# Antibody variants against Bacillus Hfq

The target was Hfq from Bacillus, an RNA chaperone. The site combined β-strands, neighbouring loops and a few helical residues, and the binder was an antibody Fv with heavy (HC) and light (LC) chains, each numbered sequentially. All structures and binding effects here were inferred by computation, not observed in experiments.

Target sequence: MFLKFDAILQYLDHCKMPCKFILQNGKTLSGIIDGRDPYMIYVQTDDKTHCVFKGSIIDLIPAEKLDLKEINSTTSKWEKSKEAKRQHV

Starting Fv: VH: QVQLQQSGPRLVRPSQTLSLTCAISGDSISTTSNRWSWIRQSPSRGLEWLGRTYYFSSWKNDYAVSVKSRITVNPDTSRNQFTLQLNSVTPEDTALYYCARNRISRLGAKIWGQGTLVTVSS VL: QSALTQPASVSGSPGQSITISCTGTSSNVGRTNYLSWYQQHPDKAPKVLLYEVSKRASGVSSRFSGSKSGNTASLTISGLQAEDQADYHCSSYTVRRGFVFGGGTKLTVL

In silico complex, binder last:
Amino acid sequence: MFLKFDAILQYLDHCKMPCKFILQNGKTLSGIIDGRDPYMIYVQTDDKTHCVFKGSIIDLIPAEKLDLKEINSTTSKWEKSKEAKRQHV
Amino acid sequence: QVQLQQSGPRLVRPSQTLSLTCAISGDSISTTSNRWSWIRQSPSRGLEWLGRTYYFSSWKNDYAVSVKSRITVNPDTSRNQFTLQLNSVTPEDTALYYCARNRISRLGAKIWGQGTLVTVSS
Amino acid sequence: QSALTQPASVSGSPGQSITISCTGTSSNVGRTNYLSWYQQHPDKAPKVLLYEVSKRASGVSSRFSGSKSGNTASLTISGLQAEDQADYHCSSYTVRRGFVFGGGTKLTVL
């Protein structure tokens, strides 16, 4: 199964699933994704909101084991819904 | 230093609404990393998480499936407190009720109120 | 009818080690790292001992340790002491279901 990293991030943001993020500088963040753009994710931790470049993430550890088939099907449905709305607008 | 102080009636009749209040000192209810929960304990069912409120861009609620149709948890920012309302109670809702706080990344509740024993009977 | 199954009681003598089990399903134990243990003395609120399966809360003795294998988590208390006599509760968290608890285990120190 081929699954894009952004699909995983989209799913985690939607679910508000707690995650650990290990960054290139060795720093670990624990929190919830609360928003994204093409370059960054916004991680709310116990202390503050961090703006994290996607490219600086070397490991992503969700609180729960991910169901990759569910993520793929769910995010594909979201992308099809967005494409359909653009065609009707 | 954070403390939770509970208040509310200890006797409620069946079919009425159980209402409890949890007052917070030493922290703000609006701190975005806090999660404010109600948990009850009975001899027959043990500990049960009922629901929570928290502020994350807006006020949010999560409720246990078993009580979702009857429960409301409301923040009161002006008094720095939150309330439990449980509608249409029966004697099976008799329990020791706690409020508790946990954080975003640490989900074990570290801070608990003193507990309120609520009896539901005629 | 607790979501997680614990033995109703366990006992041990001072100095011994004891283990309390907490068994659920893949969806409420196996697939989540968010499993906690609480200690509760009579007439007191629960106190968190462990979170994330094995991480000790601040101020908790290293005599308390935790592990998980498959759908069963375990709390181990080594060097058992009289003050360890209490009720012990496991709890897990998932985004879909929130928090669920075990039925509790009464530990008696003989």

In the starting model, the HC loops lay against Hfq S30 to D34 and Q44 to D46, while the LC loops covered C15 to K20 and A63 to K65. Each variant was built on the running best, initially this Fv, and compared with it.

## The LC loops and the centre of CDR-H3

The LC K55R/V95F variant showed far poorer predicted binding. LC K55 had sat near the like charge of Hfq K20, while LC V95 rested against Hfq C15 and M17 and hydrogen-bonded to E64 through its backbone. The variant could not be placed reliably. Arginine kept the positive charge and phenylalanine may have been too bulky, but their effects could not be separated.

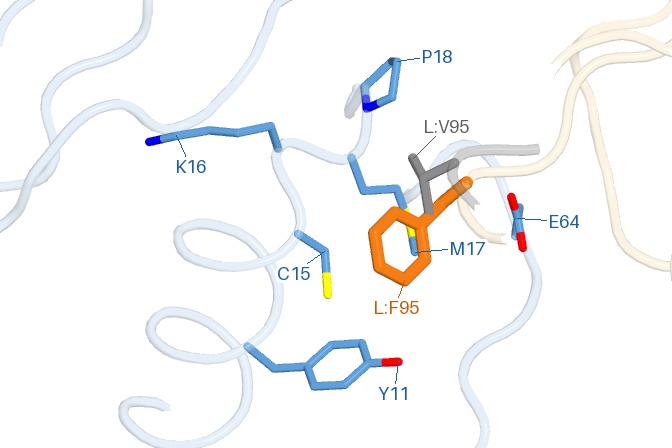
LC V95F near Hfq C15, M17 and E64, with the old side chain gray, the new one orange and target residues blue. Throughout, dashed lines are the polar contacts of just the one model drawn; a bond that most other predictions lack is treated as absent in the text.

One would expect the HC I104L variant, compared with the running best, to bind far more weakly. This CDR-H3 isoleucine had packed against Hfq G31, I32 and Q44, its backbone bonding to D46. Leucine gave no convincing complex, suggesting that this surface needed the β-branched shape as well as hydrophobicity.

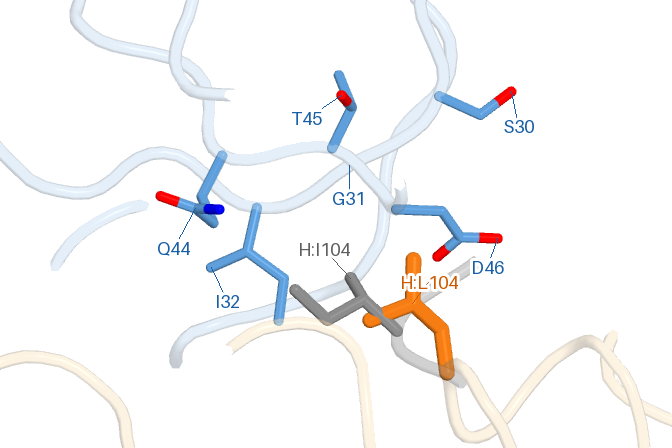
HC I104L, overlaid on the earlier pose beside Hfq G31, I32, Q44 and D46.

LC T32I left the Fv a weaker binder in the prediction. The CDR-L1 threonine had only grazed Hfq A63 and E64, and with isoleucine the binding orientation became uncertain. A small polar residue may have suited this spot better, though such faint contacts explained little.

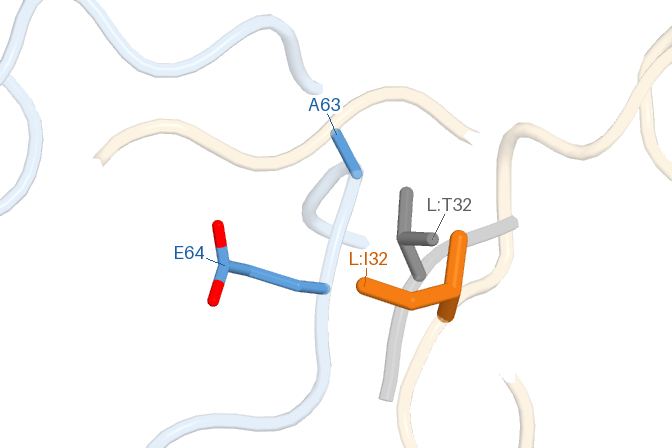
LC T32I beside Hfq A63 and E64.

## CDR-H2 and the Hfq strands

As for HC F56L, the Fv ended up binding better in the model. Phenylalanine had lain against Hfq D34 and Q44, whereas leucine touched K16, I32 and D34. The smaller, more flexible side chain probably settled more easily against the aliphatic parts of that patch. This variant became the running best.

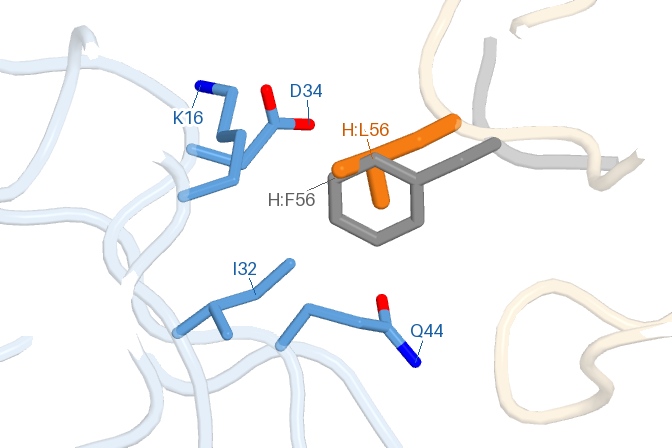
HC F56L among Hfq K16, I32, D34 and Q44.

## CDR-L3 and CDR-L1

Applied to the running best, LC F99Y was predicted to strongly disfavor binding. This CDR-L3 phenylalanine had made no persistent contact with Hfq, yet adding a hydroxyl left no dependable pose. Target contacts offered no explanation; packing within the Fv may have been disturbed.

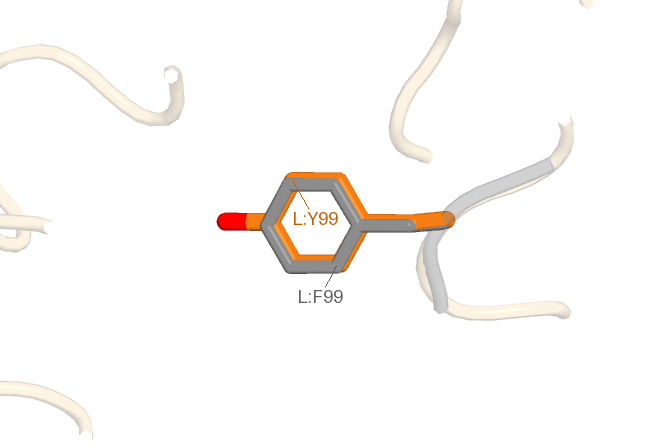
LC F99Y, overlaid on the earlier pose, with no Hfq residue close enough to draw.

On this prediction, LC R31S would make binding far weaker. The arginine had leaned on Hfq K65 and hydrogen-bonded to its backbone, alongside a bond between the two main chains. Serine could in principle keep the main-chain bond, but no trustworthy complex emerged, implying that the long, charged side chain mattered.

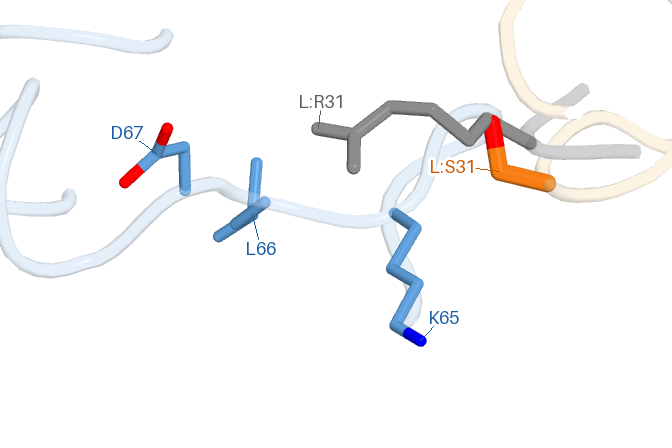
LC R31S, overlaid on the earlier pose beside Hfq K65, L66 and D67.

The LC N33V variant showed essentially unchanged predicted binding and was not kept. Valine preserved the main-chain hydrogen bond to Hfq A63 and added some packing there. The position seemed to work mainly through its backbone.

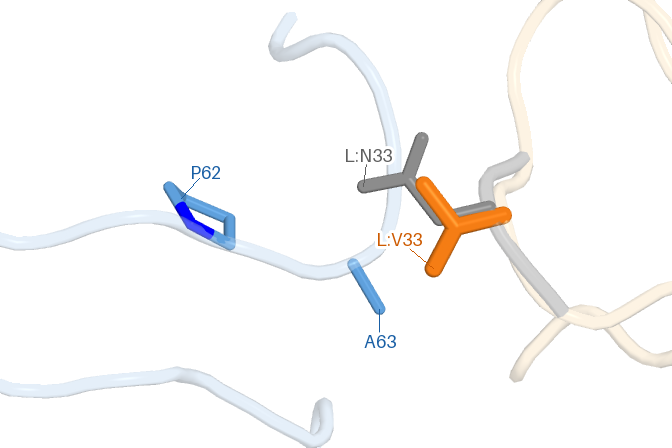
LC N33V next to Hfq P62 and A63.

## CDR-H3 and the base of CDR-L1

The HC R106N/LC L35V variant was expected to bind more tightly, and became the running best. HC R106 had only brushed Hfq D46; the asparagine made no lasting target contact, nor did either residue at LC 35. Elsewhere, salt bridges formed from HC R103 to Hfq D46 and from LC R31 to Hfq E64, and the LC G30 backbone bonded to Hfq K65. Meanwhile, LC R31 gave up its side-chain contacts with Hfq K65, and HC S105 left Hfq S30. The gain therefore looked indirect, perhaps a resettling of the loops, and could not be assigned to either mutation.

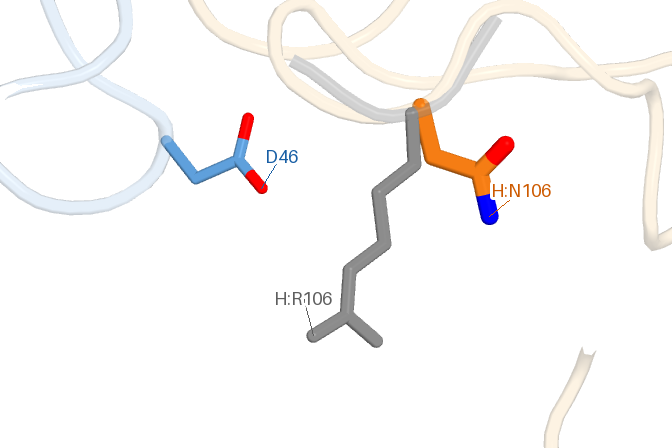
HC R106N near Hfq D46.

## Around Hfq D34

HC S57N left the Fv about as good a binder in the model. Serine and asparagine each hydrogen-bonded to Hfq D34, so either small donor apparently satisfied the carboxylate. Serine stayed.

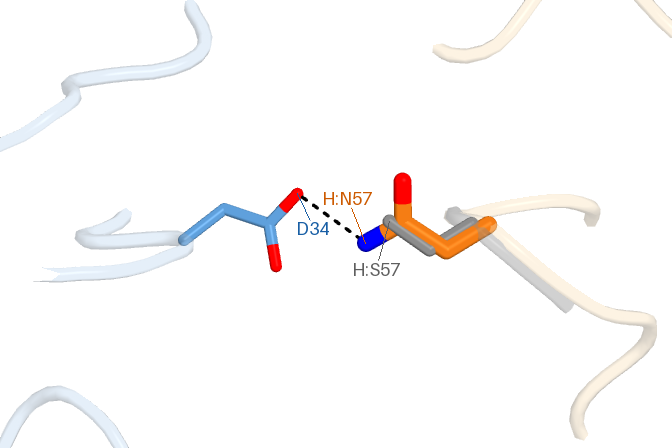
HC S57N beside Hfq D34.

As for HC L56Q/LC N33Y, the Fv was predicted to bind about as well as before. HC L56 had by now been touching Hfq K16, I32, D34 and Q44; glutamine kept I32 and D34 and added a hydrogen bond to the latter. LC Y33, like valine earlier, retained the backbone bond and rested on Hfq A63, while HC S105 regained Hfq S30. The new bond may have offset the lost packing. Neither mutation was carried forward.

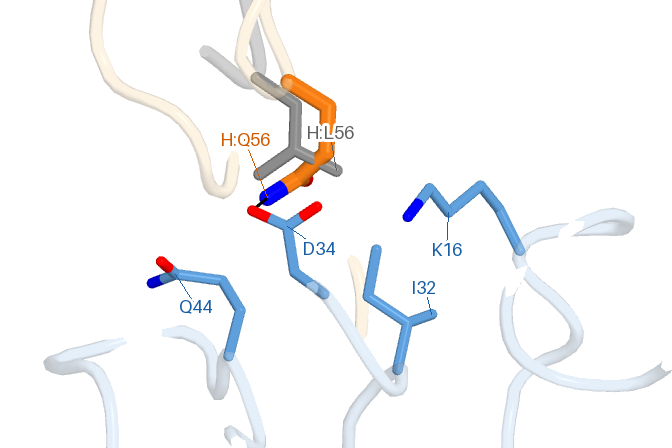
HC L56Q among Hfq K16, I32, D34 and Q44.

## Around Hfq P18, Q44 and A63

Applied to the running best, HC L107Y was computed to be roughly binding-neutral and was set aside. Leucine had scarcely reached Hfq P18, whereas tyrosine packed against it, as aromatic rings often do with proline. The salt bridge from HC R103 to Hfq D46 disappeared, however, possibly cancelling any benefit.

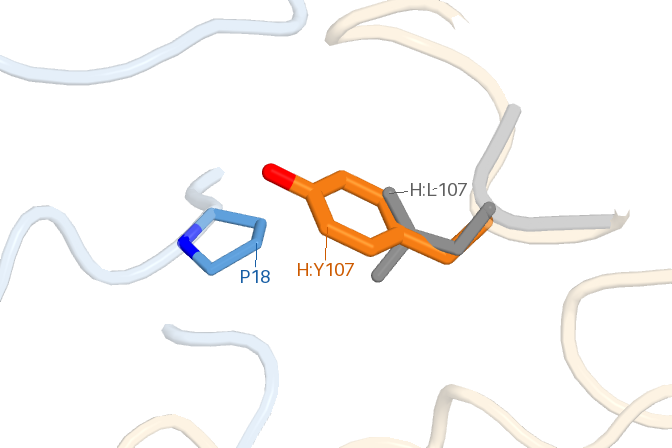
HC L107Y beside Hfq P18.

On this prediction, HC T32P/LC V35F would make binding little different. In CDR-H1, proline replaced threonine's hydrogen bond to Hfq Q44 with packing. LC 35 still had no stable target contact, and LC G30 lost its bond to Hfq K65. Neither hydrogen bond seemed indispensable, and the running best stood.

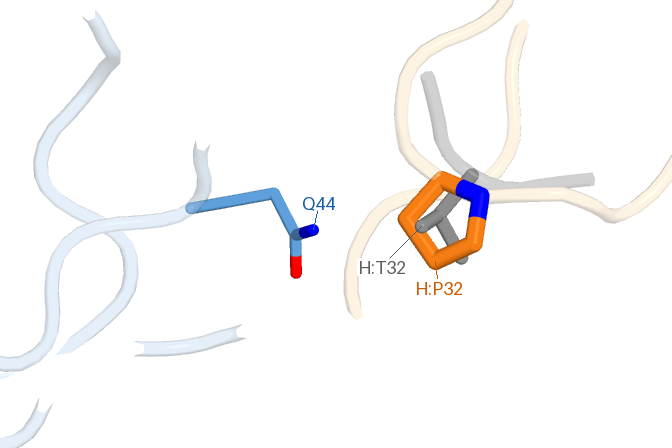
HC T32P next to Hfq Q44.

The LC T32W variant showed far poorer predicted binding. Where threonine had lightly touched Hfq A63 and E64, tryptophan left the complex without a well-defined arrangement. Together with the isoleucine result, this suggested little tolerance for hydrophobic bulk in the middle of CDR-L1.

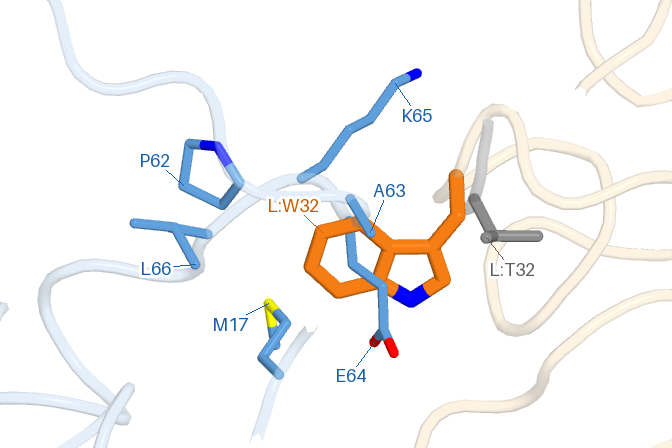
LC T32W, overlaid on the earlier pose near Hfq M17 and P62 to L66.

One would expect HC T32H/LC Y93R to bind far more weakly than the running best. HC T32 had bonded to Hfq Q44 and LC Y93 had lain against Hfq P18, but the variant found no reliable placement. Trading an aromatic ring for a charge beside proline was a plausible cause, although the larger histidine could also have contributed.

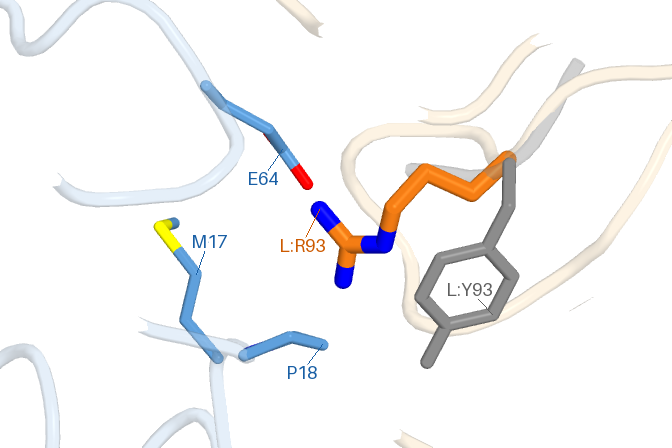
LC Y93R, overlaid on the earlier pose near Hfq M17, P18 and E64.

## CDR-H2, CDR-L2 and the base of CDR-H3

HC L56V/LC E52D left the Fv a much weaker binder in the model. Valine still touched Hfq K16, I32 and D34, but not Q44. Aspartate, one methylene shorter than glutamate, lost the salt bridge to Hfq K20, and LC Y93 came away from Hfq P18. The missing bridge seemed the likelier cause, but neither mutation was tested alone.

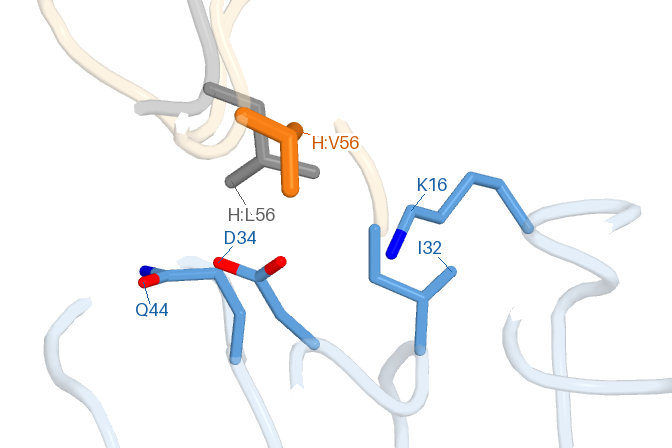
HC L56V among Hfq K16, I32, D34 and Q44.

As for HC A109L, the Fv ended up with better predicted binding, and the mutation was kept. Neither alanine nor leucine made sustained contact with Hfq. HC S105 regained its packing against Hfq S30, while HC R103 lost its salt bridge to Hfq D46. That exchange did not clearly explain the gain; leucine may have supported the CDR-H3 conformation.

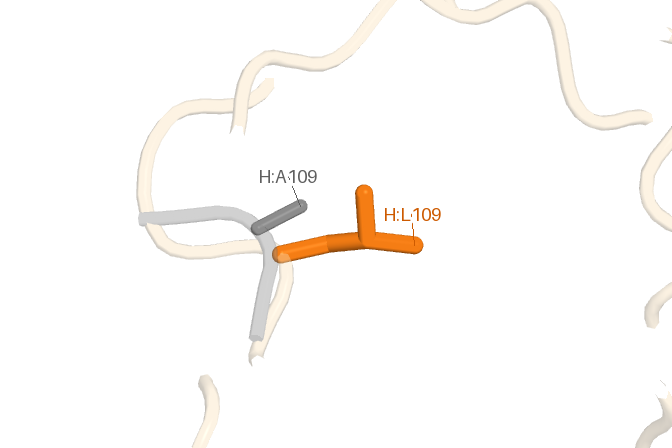
HC A109L, with no Hfq residue close enough to draw.

## The whole interface

The overall best design carried HC F56L/R106N/A109L and LC L35V. It was predicted to bind far better than the start, with a confidently modelled interface.

Final Fv: VH: QVQLQQSGPRLVRPSQTLSLTCAISGDSISTTSNRWSWIRQSPSRGLEWLGRTYYLSSWKNDYAVSVKSRITVNPDTSRNQFTLQLNSVTPEDTALYYCARNRISNLGLKIWGQGTLVTVSS VL: QSALTQPASVSGSPGQSITISCTGTSSNVGRTNYVSWYQQHPDKAPKVLLYEVSKRASGVSSRFSGSKSGNTASLTISGLQAEDQADYHCSSYTVRRGFVFGGGTKLTVL

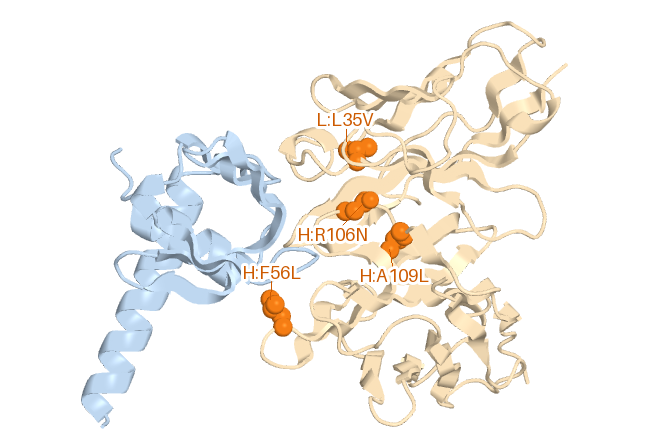
The final complex, with Hfq pale blue, the Fv pale orange and side chains that differ from the start as orange spheres.

On the HC side, the predictions favored isoleucine at 104 against Hfq G31, I32 and Q44, with HC S33, R103 and S105 hydrogen-bonding around Hfq D46. Near Hfq D34, they preferred leucine to phenylalanine at HC 56, tolerated glutamine there in a double mutant, and accepted either small donor at HC 57.

On the LC side, they favored arginine at 31, which finally bridged to Hfq E64 and E70, and a small threonine at 32, while 33 bonded through its backbone and could vary. Double mutants suggested, less firmly, keeping a glutamate at LC 52 to reach Hfq K20, an aromatic at LC 93 against Hfq P18, and a compact hydrophobe at LC 95 beside Hfq M17.

The predictions argued against hydrophobic bulk at LC 32, shortening LC R31, and even the conservative-looking HC I104L and LC F99Y. Extra contacts alone did not ensure better predicted binding, and some gains came from loop positions that hardly touched Hfq.